# Substitutions in a minibinder against a Kyrpidia DUF910 protein

This site on a DUF910 domain-containing protein from Kyrpidia asks a binder to cover hydrophobic side chains surrounded by acids. Target L42, M43 and L46 lie on a helical surface among D39, E45, E47, E49, D50 and E54, and burying those carboxylates without partners costs them their hydration.

Target sequence: MPGINGTETPGSPPGWTLADVKSLLRRFGIIVYIGSPLDDLLMMELELEDLWGEHLIDRETYLLAKAAIAKRRREIERQS

Starting minibinder, 78 residues: MRELYKKIDSFSAEELIEEIKELVKNPPESFKPDLFEAIKIFLKKVEKVPPSEYEVEILRKLLKRLVKLKIEEKERNQ

Predicted starting complex, target first:
Amino acid sequence: MPGINGTETPGSPPGWTLADVKSLLRRFGIIVYIGSPLDDLLMMELELEDLWGEHLIDRETYLLAKAAIAKRRREIERQS
Amino acid sequence: MRELYKKIDSFSAEELIEEIKELVKNPPESFKPDLFEAIKIFLKKVEKVPPSEYEVEILRKLLKRLVKLKIEEKERNQ
Repeated sequence: MPGINGTETPGSPPGWTLADVKSLLRRFGIIVYIGSPLDDLLMMELELEDLWGEHLIDRETYLLAKAAIAKRRREIERQS
Repeated sequence: MRELYKKIDSFSAEELIEEIKELVKNPPESFKPDLFEAIKIFLKKVEKVPPSEYEVEILRKLLKRLVKLKIEEKERNQ
């Protein structure tokens, strides 16, 4: 019975969180040090761009990770 | 540009900041616009308050990426 299970929670699929981005980077041996929130986001984005530019991740993975970073950046900027 | 790349690991924080500021005036065409805005905010912070060891690591990686993209751009245009 592979395939999509119709009993899942309704609504839009959840997007990625920063934990998902960190897990992606860890698969490539990249560990982002816990610093300030904005510093971590910039480091994660730089590493993500390297993976994308070297063709190591597909477009959907890249876009999901970029969206998660952008969402968190907007949240931090709203607090300032 | 290749010689700049060799020196990046020996640069001080001030040298890293100076080189990044110069490169962002004419960024590589492949450089993503949303990353550019994040970099501007980061640079303003590290100019006001001396960067931590972690922030120096970010500066170094950022400069390496900018230089790498510029080198690739030149090779593509040959």

Initially, binder F42 on helix 3 and I58 and L62 on helix 4 cover the hydrophobic patch, while binder K45, K61, R65 and K68 pair with the acids. All structures and changes in binding described here are computed, and none is measured.

## I58L and R65H

Together, I58L and R65H are expected to reduce affinity greatly relative to the start. Binder I58 ordinarily rests on target D39, L42 and M43, and R65 forms a salt bridge with target D50. Leucine branches differently and histidine is mostly neutral, but the mutant has no reliable placement, and either could be responsible.

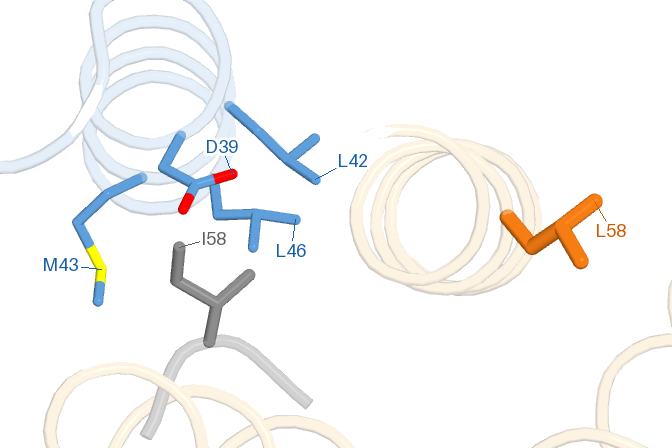
I58L laid onto the earlier pose, with the old side chain gray, the new one orange, and target D39, L42, M43 and L46 blue. In every panel, a dashed line is a polar contact in that particular model; some don't hold up in repeat predictions, and the text doesn't count them.

## K32D and R65K

Computed binding goes up with K32D and R65K, and both enter the running best. In the binder loop, D32 gains a salt bridge to target K66, despite lying near target E45 and E49. Binder K65 keeps the bridge to target D50 without arginine's hydrogen bond to the E49 backbone. This mutant does not separate their contributions.

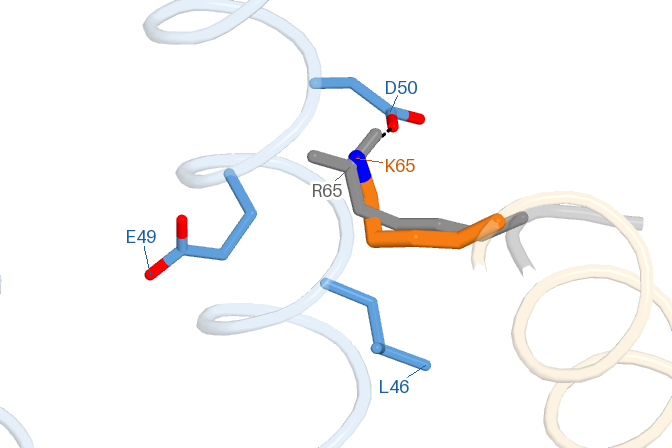
R65K beside target L46, E49 and D50.

## Y54G

Y54G is computed to be highly favorable and is carried forward. The helix 4 tyrosine lies against target Y33, G35, D39 and M43 and hydrogen-bonds to D40, whereas glycine only grazes target I34. Binder I58 now reaches I34, suggesting that removing the ring lets the helix settle better.

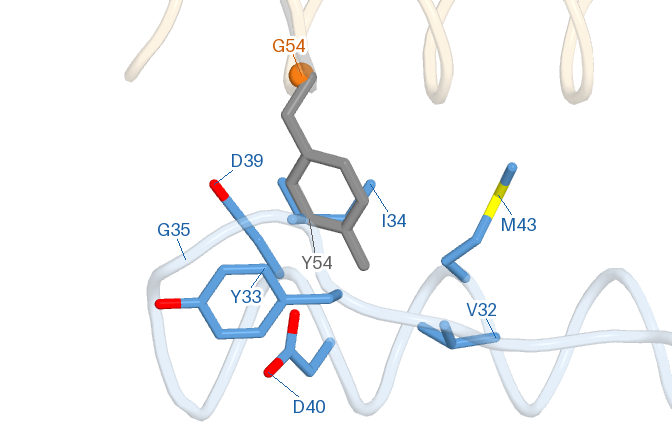
Y54G with target Y33, I34, D39, D40 and M43.

## I39V and G54V

With I39V and G54V, the modelled interaction gets much weaker. Binder position 39 skims target L42 before and after, while V54 presses against target I34. Bulk at 54 may obstruct the fit, as inferred for tyrosine, although I39V could contribute.

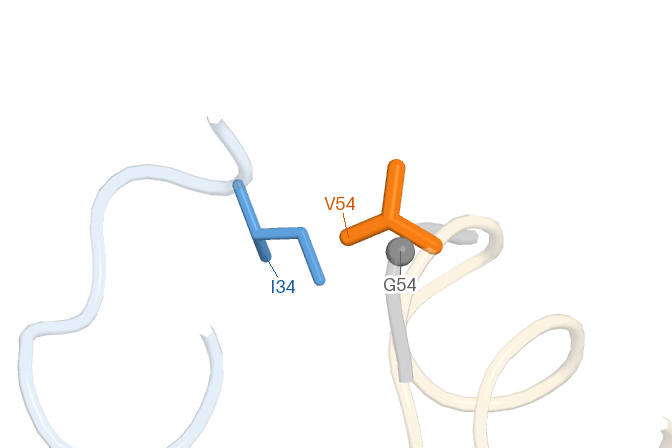
G54V next to target I34.

## D32L and I58T

D32L with I58T is predicted to be severely damaging, and no dependable complex emerges. Leucine cannot keep the salt bridge to target K66, and threonine puts a hydroxyl where isoleucine meets target I34, L42 and M43. Either is a plausible cost.

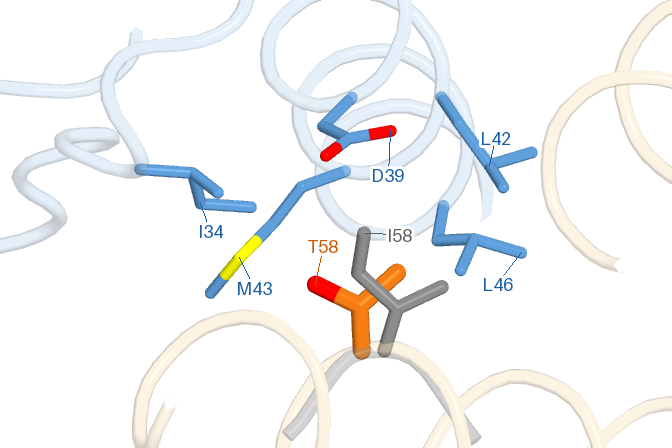
I58T among target I34, D39, L42, M43 and L46.

## I58F

I58F alone sends computed binding sharply down. The mutant's position on the target is uncertain, but an aromatic ring probably fits poorly where isoleucine sits between target I34, D39, L42 and M43. Hydrophobicity alone appears insufficient here.

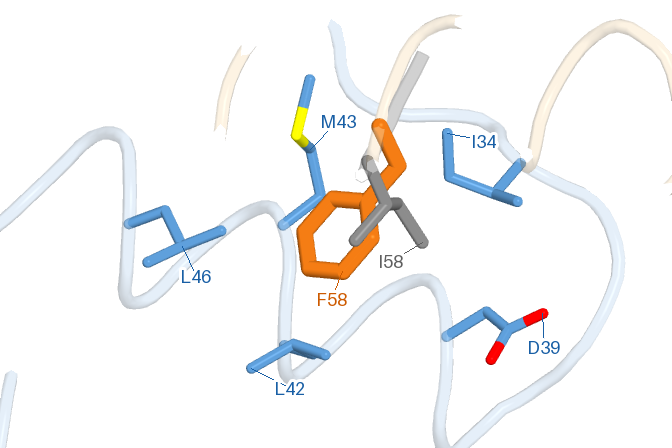
I58F laid onto the earlier pose, with target I34, D39, L42, M43 and L46.

## D32F and I41Y

The pair D32F and I41Y is computed to be unfavorable. Binder F32 lies against target E49 but gives up the bridge to target K66, while binder position 41 trades a glancing contact with target E77 for one with L38. The lost charge pair may matter, though neither substitution is isolated.

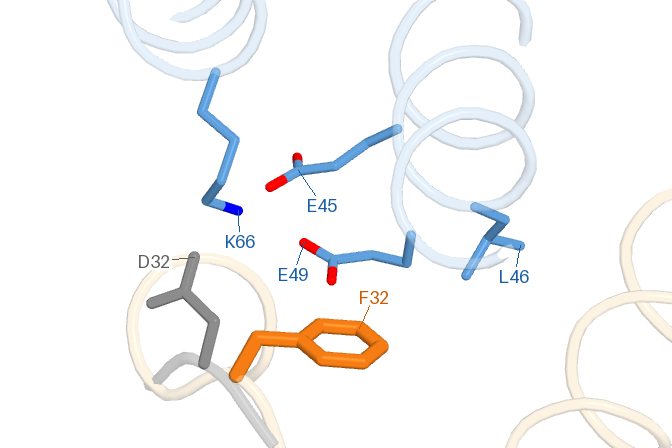
D32F near target E45, L46, E49 and K66.

## F42S

F42S is expected to reduce affinity substantially. The binder's phenylalanine covers target D39 and L42 from helix 3, and the serine mutant cannot be placed with confidence. A small polar side chain presumably leaves that surface uncovered.

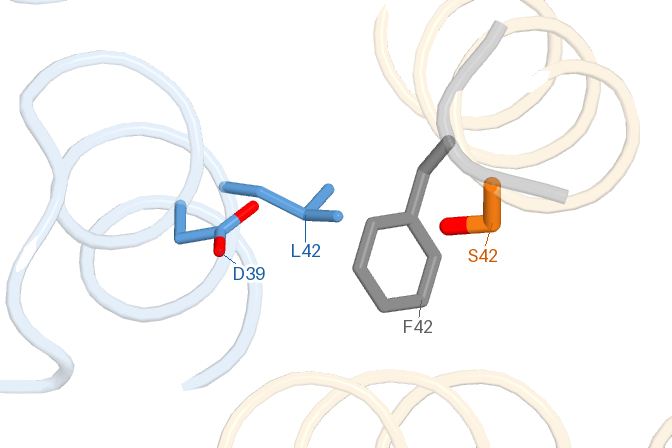
F42S opposite target D39 and L42.

## E55L

The modelled interaction gets far weaker with E55L. Binder E55, on helix 4, sits near the like charge of target D39, so removing it might seem helpful, yet no trustworthy arrangement results. The contacts do not explain this loss.

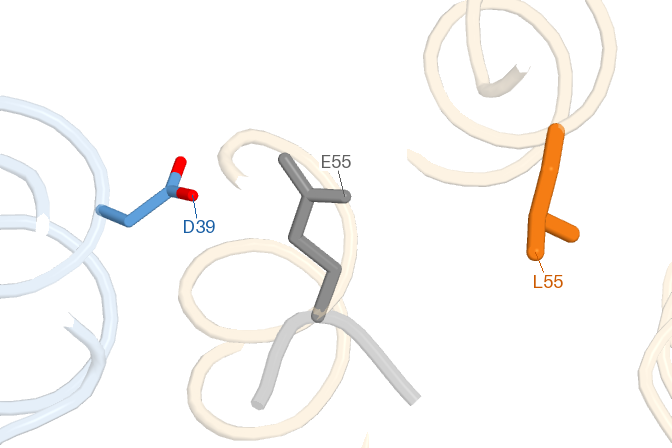
E55L laid onto the earlier pose beside target D39.

## E55A

E55A is predicted to be damaging. Alanine removes the like charge near target D39 and just brushes target I34, while binder K68 loses its bridge to target E54. Taken with E55L, this suggests that glutamate may help position helix 4 indirectly.

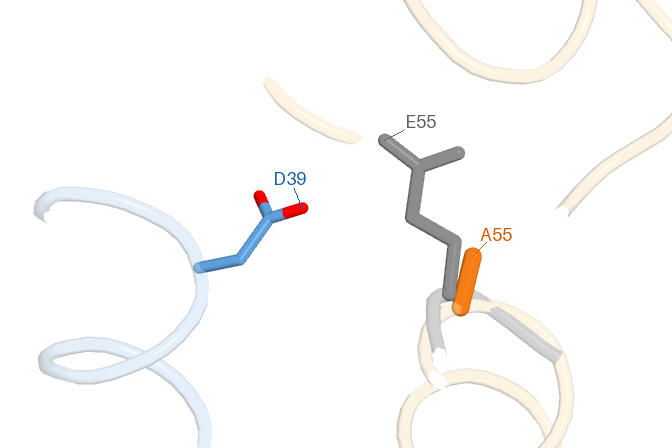
E55A near target D39.

## I58N and K65H

Combining I58N and K65H is computed to be strongly unfavorable, leaving the binding geometry unresolved. Asparagine brings an amide to the hydrophobic patch, and histidine is unlikely to maintain lysine's bridge to target D50. Both may contribute.

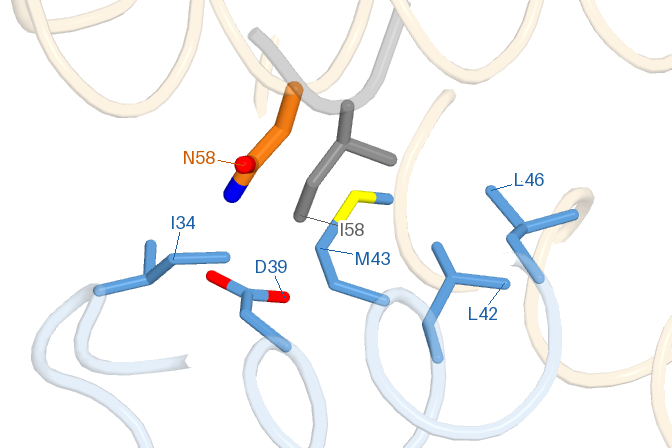
I58N with target I34, D39, L42, M43 and L46.

## F42Y and I58M

Computed binding drops steeply with F42Y and I58M. Both original side chains meet target D39 and L42, and the mutant has no convincing docked structure. The added hydroxyl or the longer, flexible methionine might upset this shared packing.

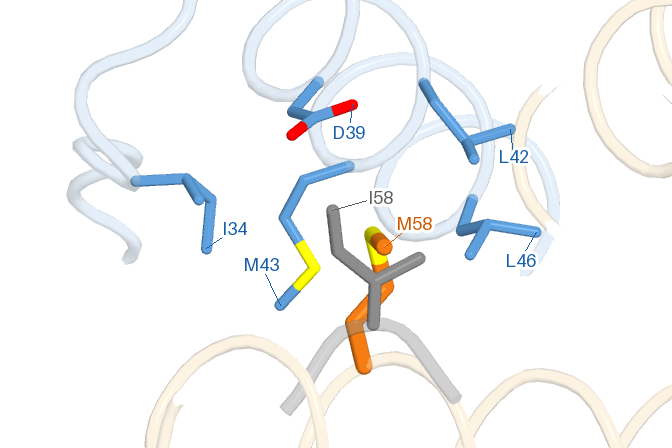
I58M facing target I34, D39, L42, M43 and L46.

## I41Y and L62M

I41Y plus L62M is expected to reduce affinity. Binder L62 sits firmly on target L46, whereas methionine only skims L42 and L46; binder Y41 again makes marginal contact with target L38. Looser packing at 62 is plausible, but I41Y occurs in both this mutant and the D32F mutant and could carry its own cost.

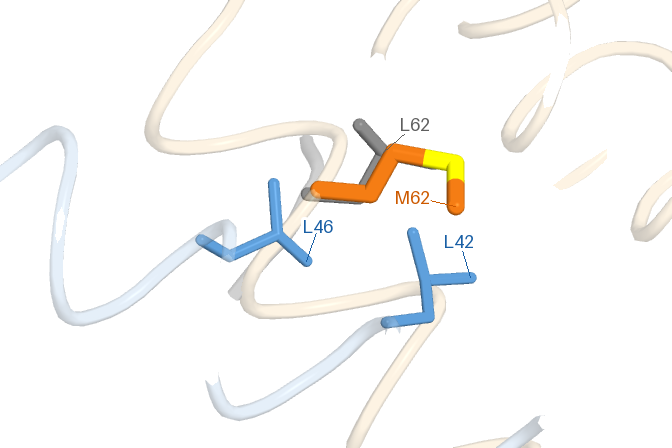
L62M beside target L42 and L46.

## L62R and K65L

L62R and K65L together are predicted to be very damaging, with no reliable model of the complex. The likely problem is mismatched chemistry: a charge replaces the leucine facing target L46, and a hydrocarbon replaces the lysine facing target D50.

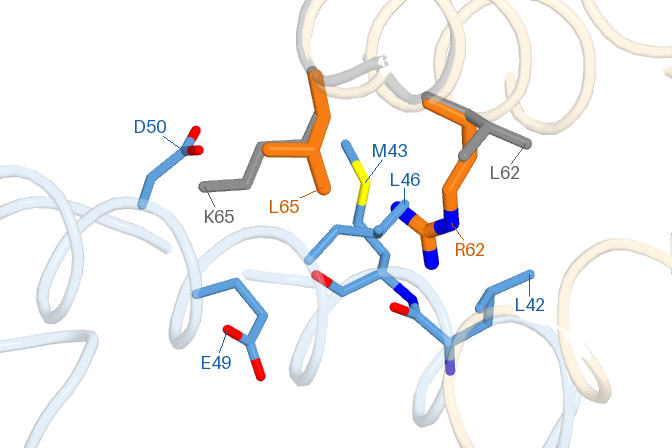
K65L and L62R laid onto the earlier pose, with target L42, M43, L46, E49 and D50.

## L35S

With L35S, the modelled interaction gets weaker. This binder loop residue exchanges packing against target E45 and L46 for hydrogen bonds to target E45 and K66, and binder K68 loses its bridge to target E54. The new bonds apparently do not make up for the losses.

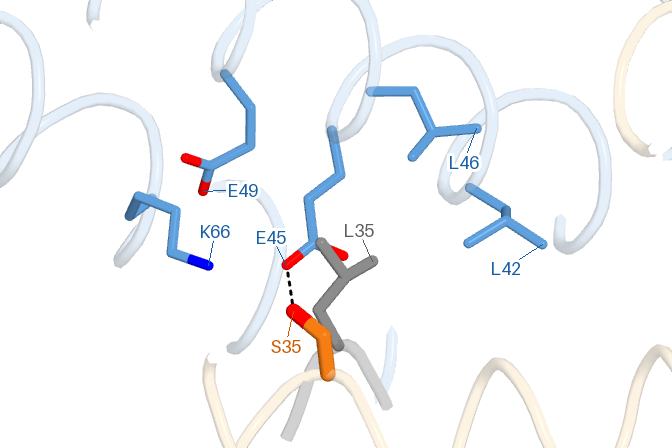
L35S with target L42, E45, L46, E49 and K66.

## L35K

L35K is predicted to be advantageous and joins the running best. Lysine gives up leucine's packing on target E45 and L46 and has no persistent partner. Binder F31 and F36 now rest on target E49, while binder D32 loses both its bridge to target K66 and its proximity to E45 and E49. The benefit may come from loop rearrangement, helped by added positive charge near an acidic surface.

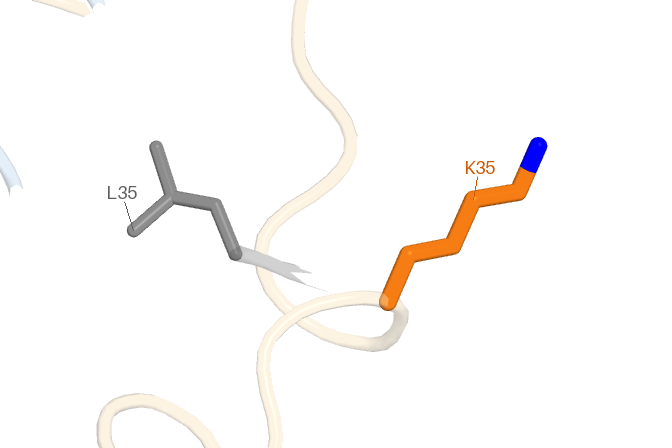
L35K, with the old binder laid onto the new pose.

## K65R

K65R, which restores the starting residue, is computed to be highly unfavorable. Arginine keeps the bridge to target D50 and adds contact with L46 and a hydrogen bond to the E49 backbone. Despite further gains elsewhere, binder F31 and F36 leave target E49, and binder A38 leaves target R73. Lysine is thus favored in this background, perhaps because arginine competes with the loop for space around E49.

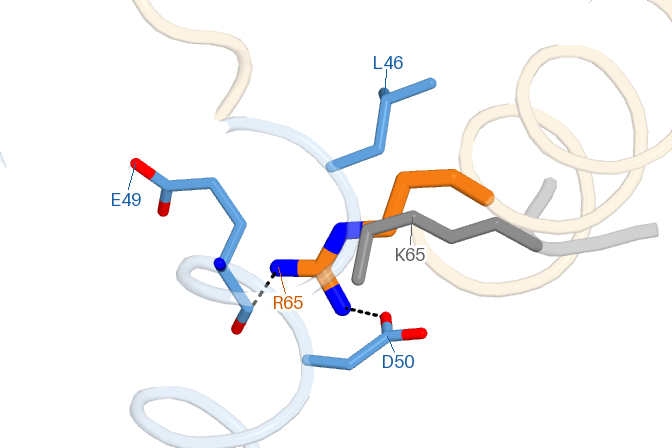
K65R against target L46, E49 and D50.

## E55Q and K65R

Computed binding goes down with E55Q and K65R. The binder shifts, its Q55 hydrogen-bonds to target D39, and its R65 bridges to target E49 instead of D50. Binder K35 pairs with target E45 and E49, but the F31 and F36 contacts and the K68 bridge disappear. The loss is smaller than with K65R alone, so Q55 may partly compensate.

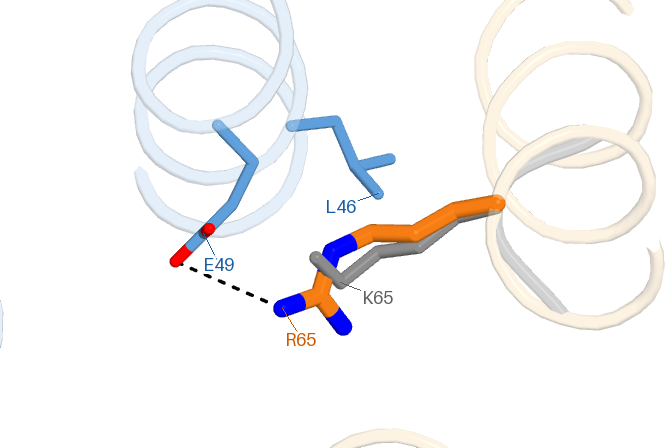
K65R near target L46 and E49, with the old binder laid onto the new pose.

## K32D, L35K, Y54G and R65K together

The best design overall is the L35K mutant, which also carries K32D, Y54G and R65K. Its interface is modelled with confidence, and its predicted binding is far stronger than that of the start.

Final sequence: MRELYKKIDSFSAEELIEEIKELVKNPPESFDPDKFEAIKIFLKKVEKVPPSEGEVEILRKLLKKLVKLKIEEKERNQ

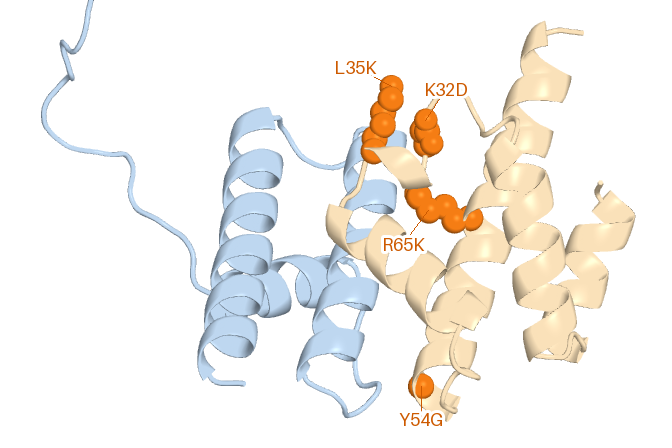
The final complex, with the target pale blue, the binder pale orange and side chains that differ from the start as orange spheres.

## What this target wants from a binder

The predictions favor a closely fitted hydrophobic center: binder F42 on target L42, binder I58 on target I34, D39 and L42, and binder I39 and L62 on target L46. Single substitutions argue against serine at 42 and phenylalanine at 58. Other replacements in this center also lower computed binding, though all come paired with a second change.

Around it, the models favor binder lysines, with K61 reaching target E47 and D50, K65 reaching D50, and K68 reaching target E54. Of these, only position 65 is varied, and there arginine is a poor stand-in. In the binder loop, lysine at 35 is preferred to leucine or serine and accompanies F31 and F36 packing on target E49. Binder D32 is retained without a demonstrated benefit of its own.

Finally, the predictions favor glycine over bulky residues at binder position 54, and glutamate over leucine or alanine at 55 despite the nearby target acid. They caution against adding a local contact or removing an apparent repulsion without checking what happens across the rest of the interface.